Interviewer: The binder covers a patch of aromatic, aliphatic and basic side chains on a phosphate ABC transporter substrate-binding protein from Thiohalocapsa sp.

The target sequence is: MALAWAMLAFAAPPPGGIEIAVIAADPPPRIDADTRSLRDIFLKRRRFDADGLPLVPLNLPPDSPLREAFSEAVLGQSPRMLAQYWNERYFQGVSPPYVVRSQEAMLRFVAATPGALGYVMACHADGRVHVVARVTVRGVTAAGRDGCAGANGPVD

The starting design, an 88-residue minibinder, is: MTEEEKYKKLAEMVENGEDPDEVLLFILEQPKSERKKLKKKLFQILKESANDEEIREEYKEEYIFVREQLRQFLGEDFDDDDDDEFLK

Modelled complex:
Amino acid sequence: MALAWAMLAFAAPPPGGIEIAVIAADPPPRIDADTRSLRDIFLKRRRFDADGLPLVPLNLPPDSPLREAFSEAVLGQSPRMLAQYWNERYFQGVSPPYVVRSQEAMLRFVAATPGALGYVMACHADGRVHVVARVTVRGVTAAGRDGCAGANGPVD
Amino acid sequence: MTEEEKYKKLAEMVENGEDPDEVLLFILEQPKSERKKLKKKLFQILKESANDEEIREEYKEEYIFVREQLRQFLGEDFDDDDDDEFLK
Repeated sequence: MALAWAMLAFAAPPPGGIEIAVIAADPPPRIDADTRSLRDIFLKRRRFDADGLPLVPLNLPPDSPLREAFSEAVLGQSPRMLAQYWNERYFQGVSPPYVVRSQEAMLRFVAATPGALGYVMACHADGRVHVVARVTVRGVTAAGRDGCAGANGPVD
Repeated sequence: MTEEEKYKKLAEMVENGEDPDEVLLFILEQPKSERKKLKKKLFQILKESANDEEIREEYKEEYIFVREQLRQFLGEDFDDDDDDEFLK
């Protein structure tokens, strides 16, 4: 068992990279899961799925390394750089996405809410949710990788 | 759990200052048919906890935040007739 874990961890993701799972409730909303569509959803430019189901994007805290990785890869900007965007949207009556405090909370909120969309490290995704997309991100700090001990085994 | 036991649990979570995520999740993880009643109970608990005028001002921001989150998560199950007197 320990040997198998070490072999998988060493052969699986390259160092400094993470895999992000974009998650939804089961059944998932009827959306395109390409980067542009996800960007429009998480920026609240697209508010409904193809059947008229309201979309409810969620975020992790702005200082979360996972949120930073997701925001750069999918939204094209850091959470800090998006602060002005959200301030302007708030003035226009559009609240930013709700901020959940942990990846476990993200899984629970998404599982309980039709039309919700969130993200976790792929190693944390489980059967409570449907994975609609996977995004590989490089250059994430060691802190951003801490949530995946099970995927990396004891070497982490 | 009975409906009464769920109300008691919700009141205990608020009185103990539990994580807002856990309070919201307690409601959201109940059957859809029960969520509206639990939402109304939560607002009743928040209003009762703020019956002192000075304490009421401290809870006002929390009430606004919780109401906005529940509207977002409950969607069509959110009752727009909720009492807003607490916000005066």

How do they meet?

Designer: Every structure, and every gain or loss in binding, is computed rather than measured. The binder's second and fourth helices cover the target's Tyr98 and Phe109, while acidic binder residues pair with the target's Arg101 and Arg108. Each trial alters the current lead, initially the starting design, and is compared with it.

Interviewer: Would you expect P20Q/D21W/E29W to loosen the binder's hold?

Designer: Yes, the predicted hold is far looser, with no reliable pose. In the lead, the binder's Pro20 rests against the target's Arg101, its Asp21 hydrogen-bonds to Tyr98 and the Arg101 backbone, and its Glu29 forms a salt bridge with Arg108. Tryptophans replace both acids with bulky, uncharged rings, which plausibly disrupts those pairings, though no single change can be blamed.

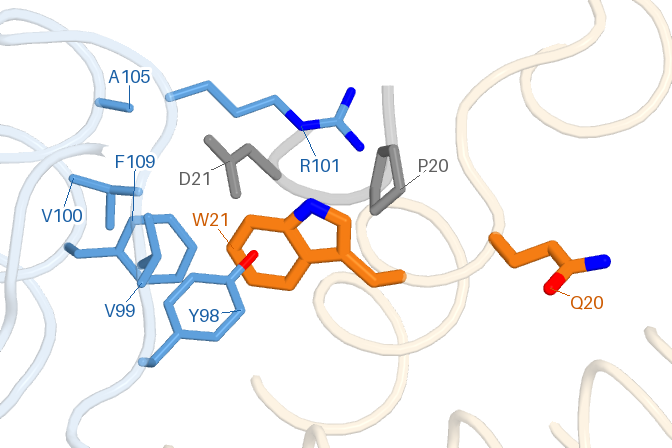
D21W and P20Q laid onto the earlier pose near the target's Tyr98, Arg101 and Phe109, with old side chains gray, new ones orange and target residues blue. Each close-up shows one of several predicted models, with close polar atoms joined by dashes; the text follows the consensus of the predictions, so the two can differ.

Interviewer: How would D21P/R35Y/F73Q change the interaction?

Designer: It would weaken it greatly, according to the model, which finds no convincing placement. Proline cannot make Asp21's side-chain hydrogen bonds. The binder's Phe73, in the fourth helix, nestles among the target's Val56, Leu58, Tyr98, Phe109 and Thr113, largely greasy surroundings that probably suit glutamine poorly. The binder's Arg35 only grazes the target's Ala112.

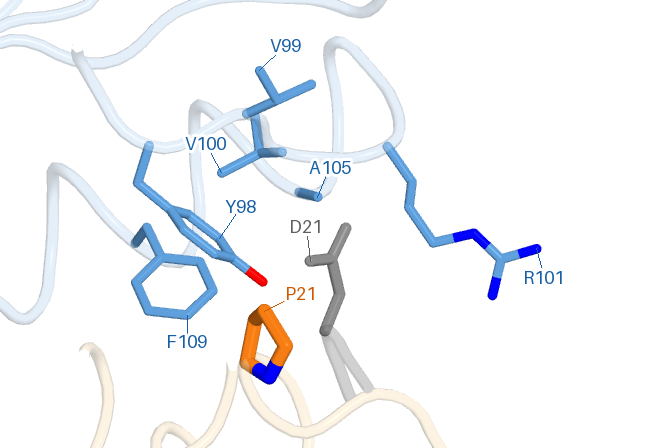
D21P beside the target's Tyr98, Arg101 and Phe109.

Interviewer: Does L25A/F73L tend to improve or spoil binding?

Designer: It spoils predicted binding badly, leaving the pose uncertain. The binder's Leu25 lies against the target's Arg108 and Phe109, and Phe73 also touches Phe109. Both replacements stay nonpolar but are smaller, so I suspect they leave too little surface to cover that ring.

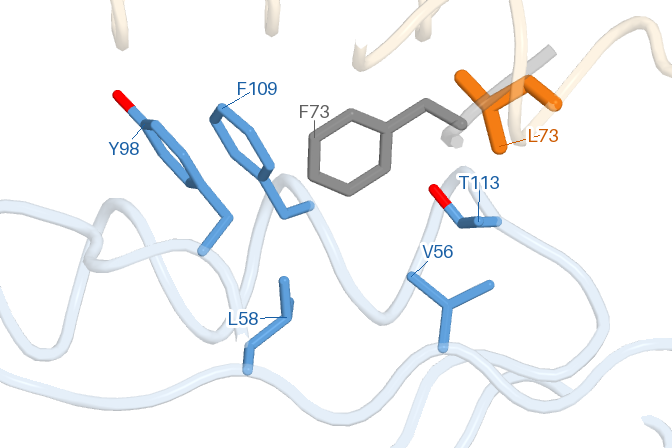
F73L with the target's Val56, Leu58, Tyr98, Phe109 and Thr113.

Interviewer: Characterise the effect of D19R/P20K.

Designer: Unfavourable: modelled binding suffers. The binder's Asp19, in the loop before the second helix, has a salt bridge with the target's Arg101. Arginine still touches that residue but sets positive charge against positive charge, and Lys20 loses the contact proline makes. The neighbouring Asp21 also loses its hydrogen bonds to Tyr98 and the Arg101 backbone, so repulsion may unsettle this whole corner.

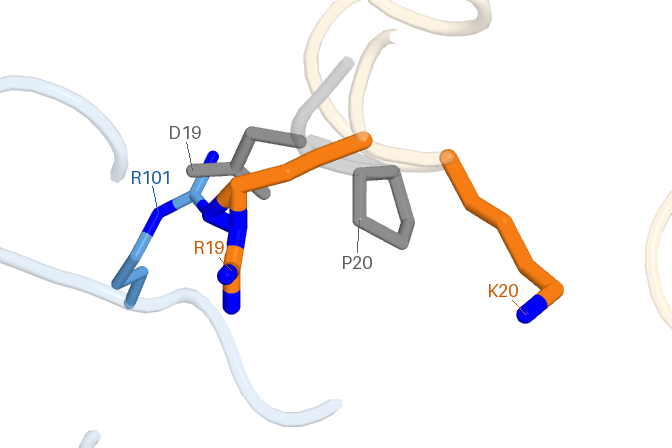
D19R and P20K beside the target's Arg101.

Interviewer: Is it correct to say that E29D outperforms the current lead?

Designer: No, it is predicted to underperform by a wide margin, with no dependable pose. This lone change keeps the negative charge and shortens the side chain by one carbon. The binder's Glu29 presumably needs its full reach to pair with the target's Arg108, although aspartate is also less comfortable in a helix.

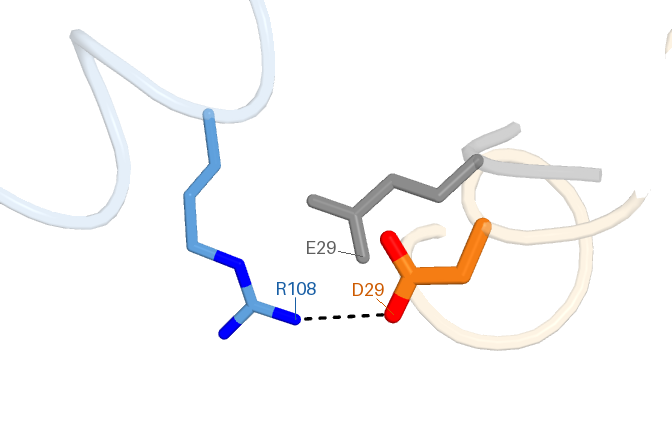
E29D beside the target's Arg108.

Interviewer: Is D21E/L25I/R35I a poorer binder than the current lead?

Designer: Yes, far poorer in the prediction, and it cannot be placed with confidence. Glutamate may overshoot the hydrogen bonds that Asp21 makes, while isoleucine branches closer to the backbone than Leu25 and may fit differently against the target's Arg108 and Phe109. Arg35 has little contact to lose. These explanations cannot be separated here.

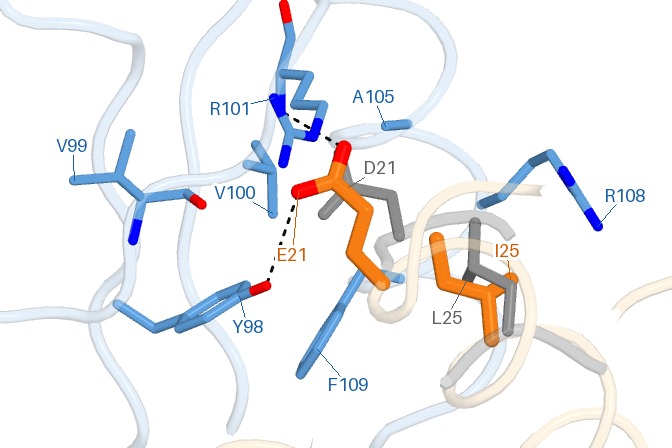
D21E and L25I with the target's Tyr98, Arg101, Arg108 and Phe109.

Interviewer: Would you expect D19V/L24Y/E29D to loosen the hold?

Designer: Yes, the computed hold loosens sharply, and no clear pose emerges. Valine cannot keep Asp19's salt bridge, and tyrosine brings a ring and a hydroxyl where the binder's Leu24 meets the target's Tyr98 and Phe109. But E29D is already very damaging alone, so we learn little about its companions.

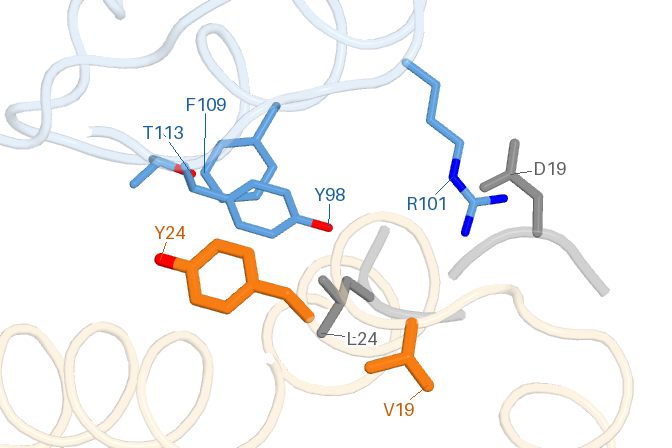
L24Y and D19V with the target's Tyr98, Arg101 and Phe109.

Interviewer: How would Q69W/Q72Y change the interaction?

Designer: The model says it would weaken it. Both positions are in the binder's fourth helix. Gln69 rests on the target's Tyr98; tryptophan keeps that contact, adds a hydrogen bond to it and reaches Phe109. Tyr72 touches the target's Val56, as glutamine does. However, the binder's Phe73 loses Val56, so the new rings may gain their contacts by displacing an existing one.

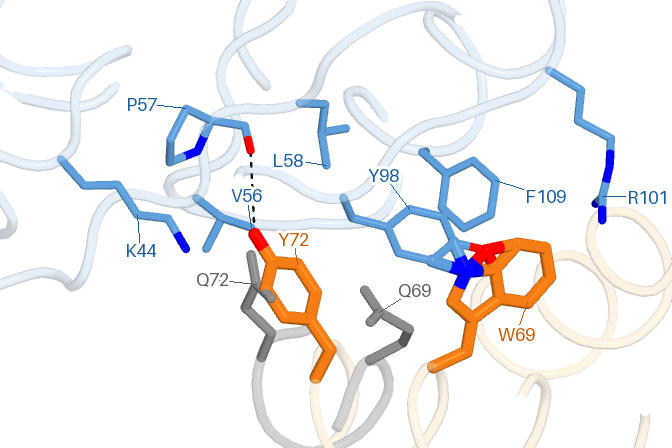
Q72Y and Q69W with the target's Val56, Tyr98 and Phe109.

Interviewer: Does Q30S/Q72K/F73M tend to improve or spoil binding?

Designer: It tends to spoil it, by the prediction. The binder's loop position 30 has no lasting contact either way, and Lys72 only brushes the Val56 that glutamine lies against. Of Phe73's partners on the target, Met73 keeps only Thr113. A flexible chain seems a poor substitute for the broad ring, though the lysine may contribute too.

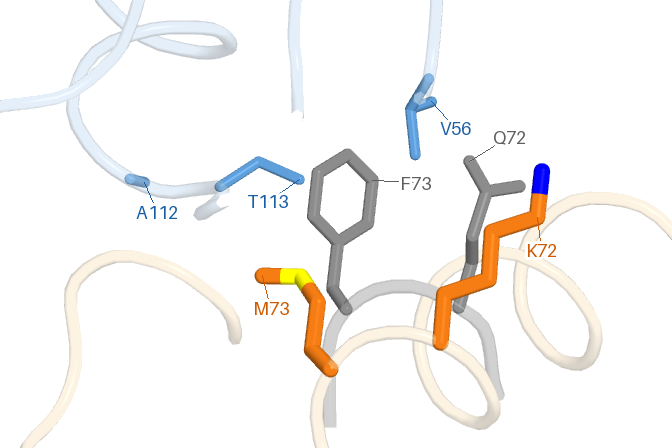
F73M and Q72K near the target's Val56, Ala112 and Thr113, with the old binder laid onto the new pose.

Interviewer: Characterise the effect of L28I/Q69M.

Designer: Favourable: predicted binding improves, and this becomes the current lead. The binder's Leu28 touches the target's Phe109, and isoleucine keeps that contact while also reaching Ala112. Met69 lies on Tyr98 as glutamine does. Broader nonpolar coverage at position 28 is a reasonable explanation, but the changes arrive together.

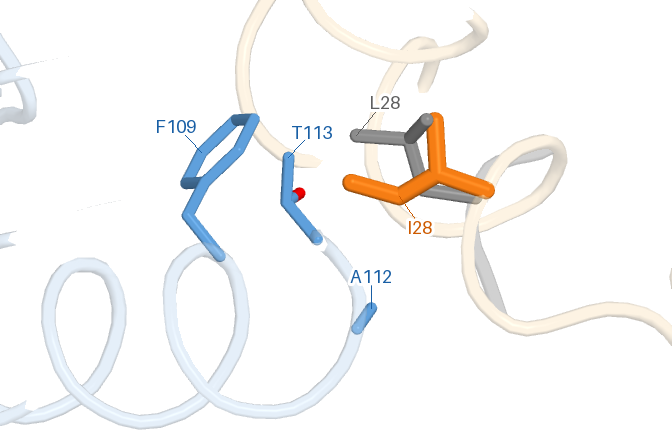
L28I with the target's Phe109, Ala112 and Thr113.

Interviewer: Would it be correct to say that D19E/E29L/F73L outperforms that new lead?

Designer: No, it falls far short in the model, with no trustworthy pose. Glutamate lengthens the acid facing the target's Arg101, Leu29 cannot form a salt bridge with Arg108, and Leu73 removes the ring that meets Tyr98 and Phe109. Either leucine could plausibly account for the loss.

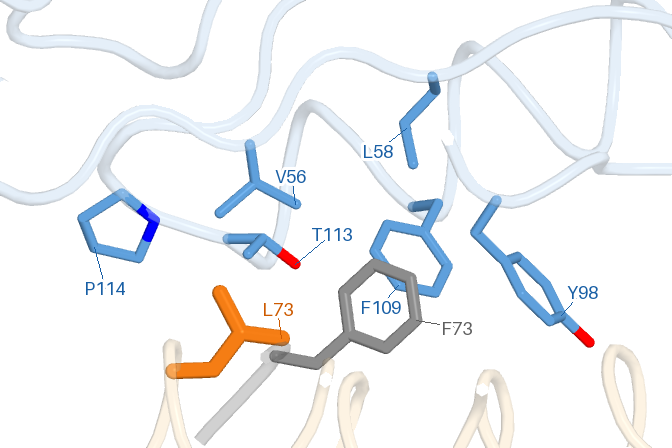
F73L among the target's Val56, Leu58, Tyr98, Phe109 and Thr113.

Interviewer: Is F26L a poorer binder than the current lead?

Designer: No, it is predicted to be a better one, and it is carried forward. Position 26 is in the binder's second helix, but neither residue makes sustained contact with the target. Elsewhere, Asp19 stops packing against Arg101 while keeping its salt bridge. The contacts do not explain the gain.

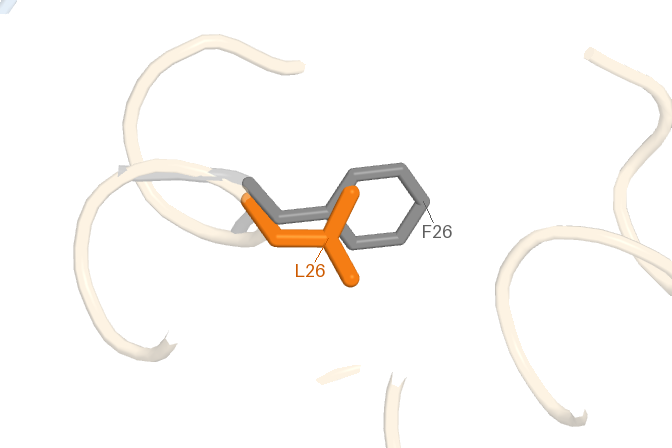
F26L, with no target residue near enough to be drawn.

Interviewer: Would you expect D19H/F73L to loosen the hold?

Designer: Yes, the modelled hold is much looser. His19 touches the target's Arg101 without the salt bridge. Leu73 keeps only Phe109, giving up Val56, Leu58, Tyr98 and Thr113. That shrunken footprint is the likelier culprit, and it fits the other trials with leucine here, although none isolates it.

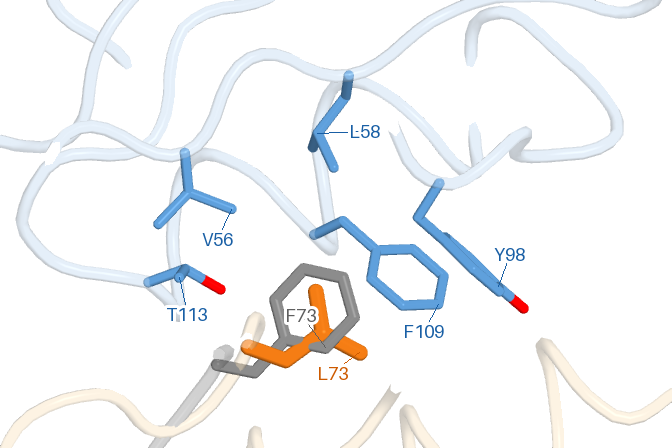
F73L near the target's Val56, Leu58, Tyr98, Phe109 and Thr113.

Interviewer: How would D19S/R67K/M69Q change the interaction?

Designer: It is predicted to strengthen it, and all three changes enter the lead. Ser19 gives up the salt bridge and scarcely meets the target's Arg101, while the binder's Asp21 gains a backbone hydrogen bond to Tyr98. Perhaps a small neighbour lets Asp21 settle better. Position 67 has no stable contact before or after, and the restored Gln69 still lies on Tyr98. Neither the Asp19 salt bridge nor Met69 appears essential.

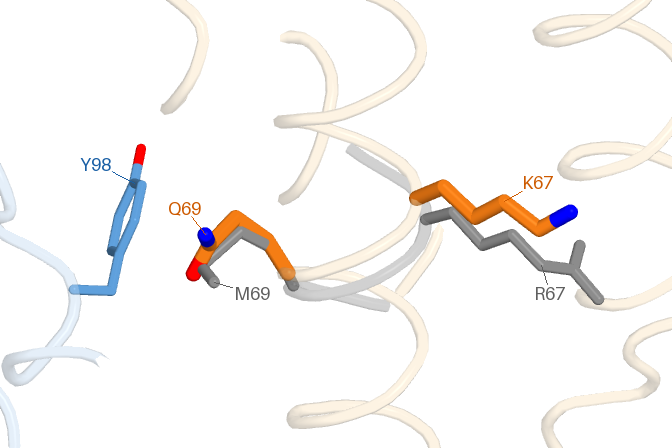
M69Q and R67K with the target's Tyr98.

Interviewer: Does E3L/L24F/S49L tend to improve or spoil binding?

Designer: It improves computed binding, giving a new lead. The binder's positions 3 and 49, in the first and third helices, make no lasting contact with the target. Phe24 meets the same Tyr98 and Phe109 as leucine, and its flat ring may suit those aromatic partners better. Meanwhile the binder's Phe73 loses Leu58 and Thr113, so the contacts alone do not establish where the gain comes from.

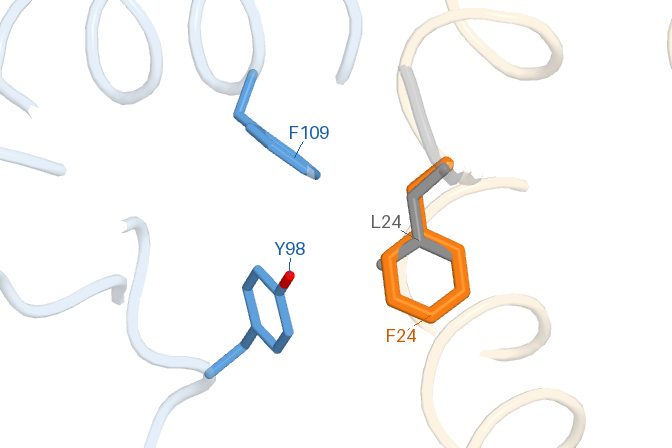
L24F with the target's Tyr98 and Phe109.

Interviewer: Characterise the effect of E29L.

Designer: Strongly unfavourable: predicted binding suffers, and the pose becomes unreliable. In the lead, Glu29 both lies along the target's Arg108 and forms a salt bridge with it. Leucine suits a helix and could offer packing, but has no charge. Together with E29D, this suggests that the position needs both charge and reach.

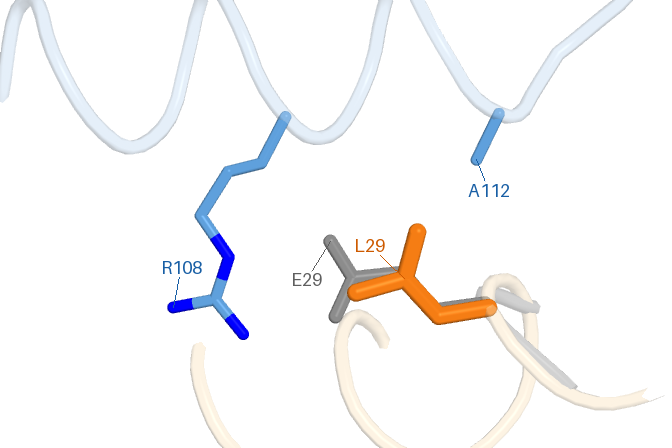
E29L laid onto the earlier pose beside the target's Arg108 and Ala112.

Interviewer: Is it correct to say that E22D/V66A/D82V outperforms the current lead?

Designer: No, predicted performance is on par, so the lead stays. The binder's Glu22 pairs with the target's Arg108, whereas Asp22 pairs with Arg101. Positions 66 and 82 have no regular target contact. The binder's Ser19 gains a hydrogen bond to Arg101, its Asp21 packs against Tyr98 and its Gln72 against Val56, all without a net benefit. Shortening this acid may be tolerated because another arginine is within reach.

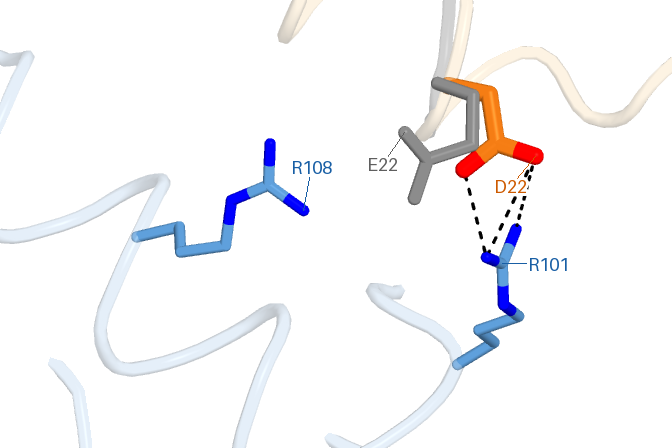
E22D with the target's Arg101 and Arg108.

Interviewer: Which design is best overall?

Designer: The lead from the fifteenth trial, carrying E3L/D19S/L24F/F26L/L28I/S49L/R67K. It is predicted to bind far better than the start, with a confidently modelled interface that also includes a hydrogen bond from the binder's Glu68 to the target's Ser95.

Its sequence is: MTLEEKYKKLAEMVENGESPDEVFLLIIEQPKSERKKLKKKLFQILKELANDEEIREEYKEEYIFVKEQLRQFLGEDFDDDDDDEFLK

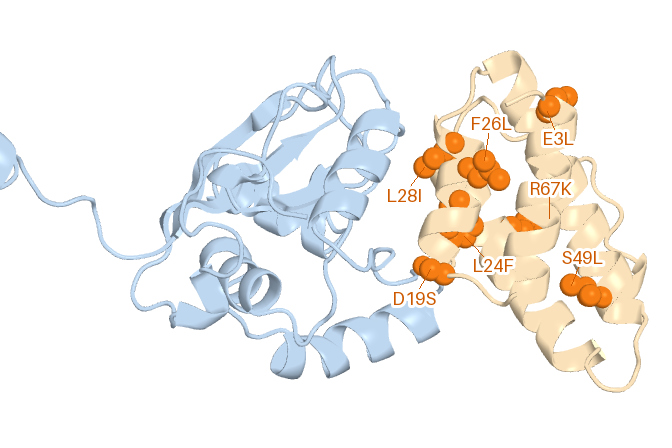
The whole final complex, with the target pale blue, the binder pale orange and side chains that differ from the start as orange spheres.

Interviewer: What does this target want from a binder?

Designer: The predictions favour close, mostly nonpolar cover for the target's Tyr98 and Phe109, supplied by the binder's Phe24, Leu25, Ile28, Phe65 and Phe73, with Gln69 alongside. Around that core, they favour a short acid at binder position 21, hydrogen-bonding to Tyr98 and the Arg101 backbone, and glutamate at 29 for Arg108. The evidence for Glu29 is the most direct, since Asp21 and Phe73 only ever change in company. There is more freedom at 22, where either acid appears to serve, and at 19, where serine is accepted.

The predictions argue against shortening or neutralising Glu29, replacing Asp21 or the Phe73 ring, putting positive charges beside the target's Arg101, and adding large rings at binder positions 69 and 72 together.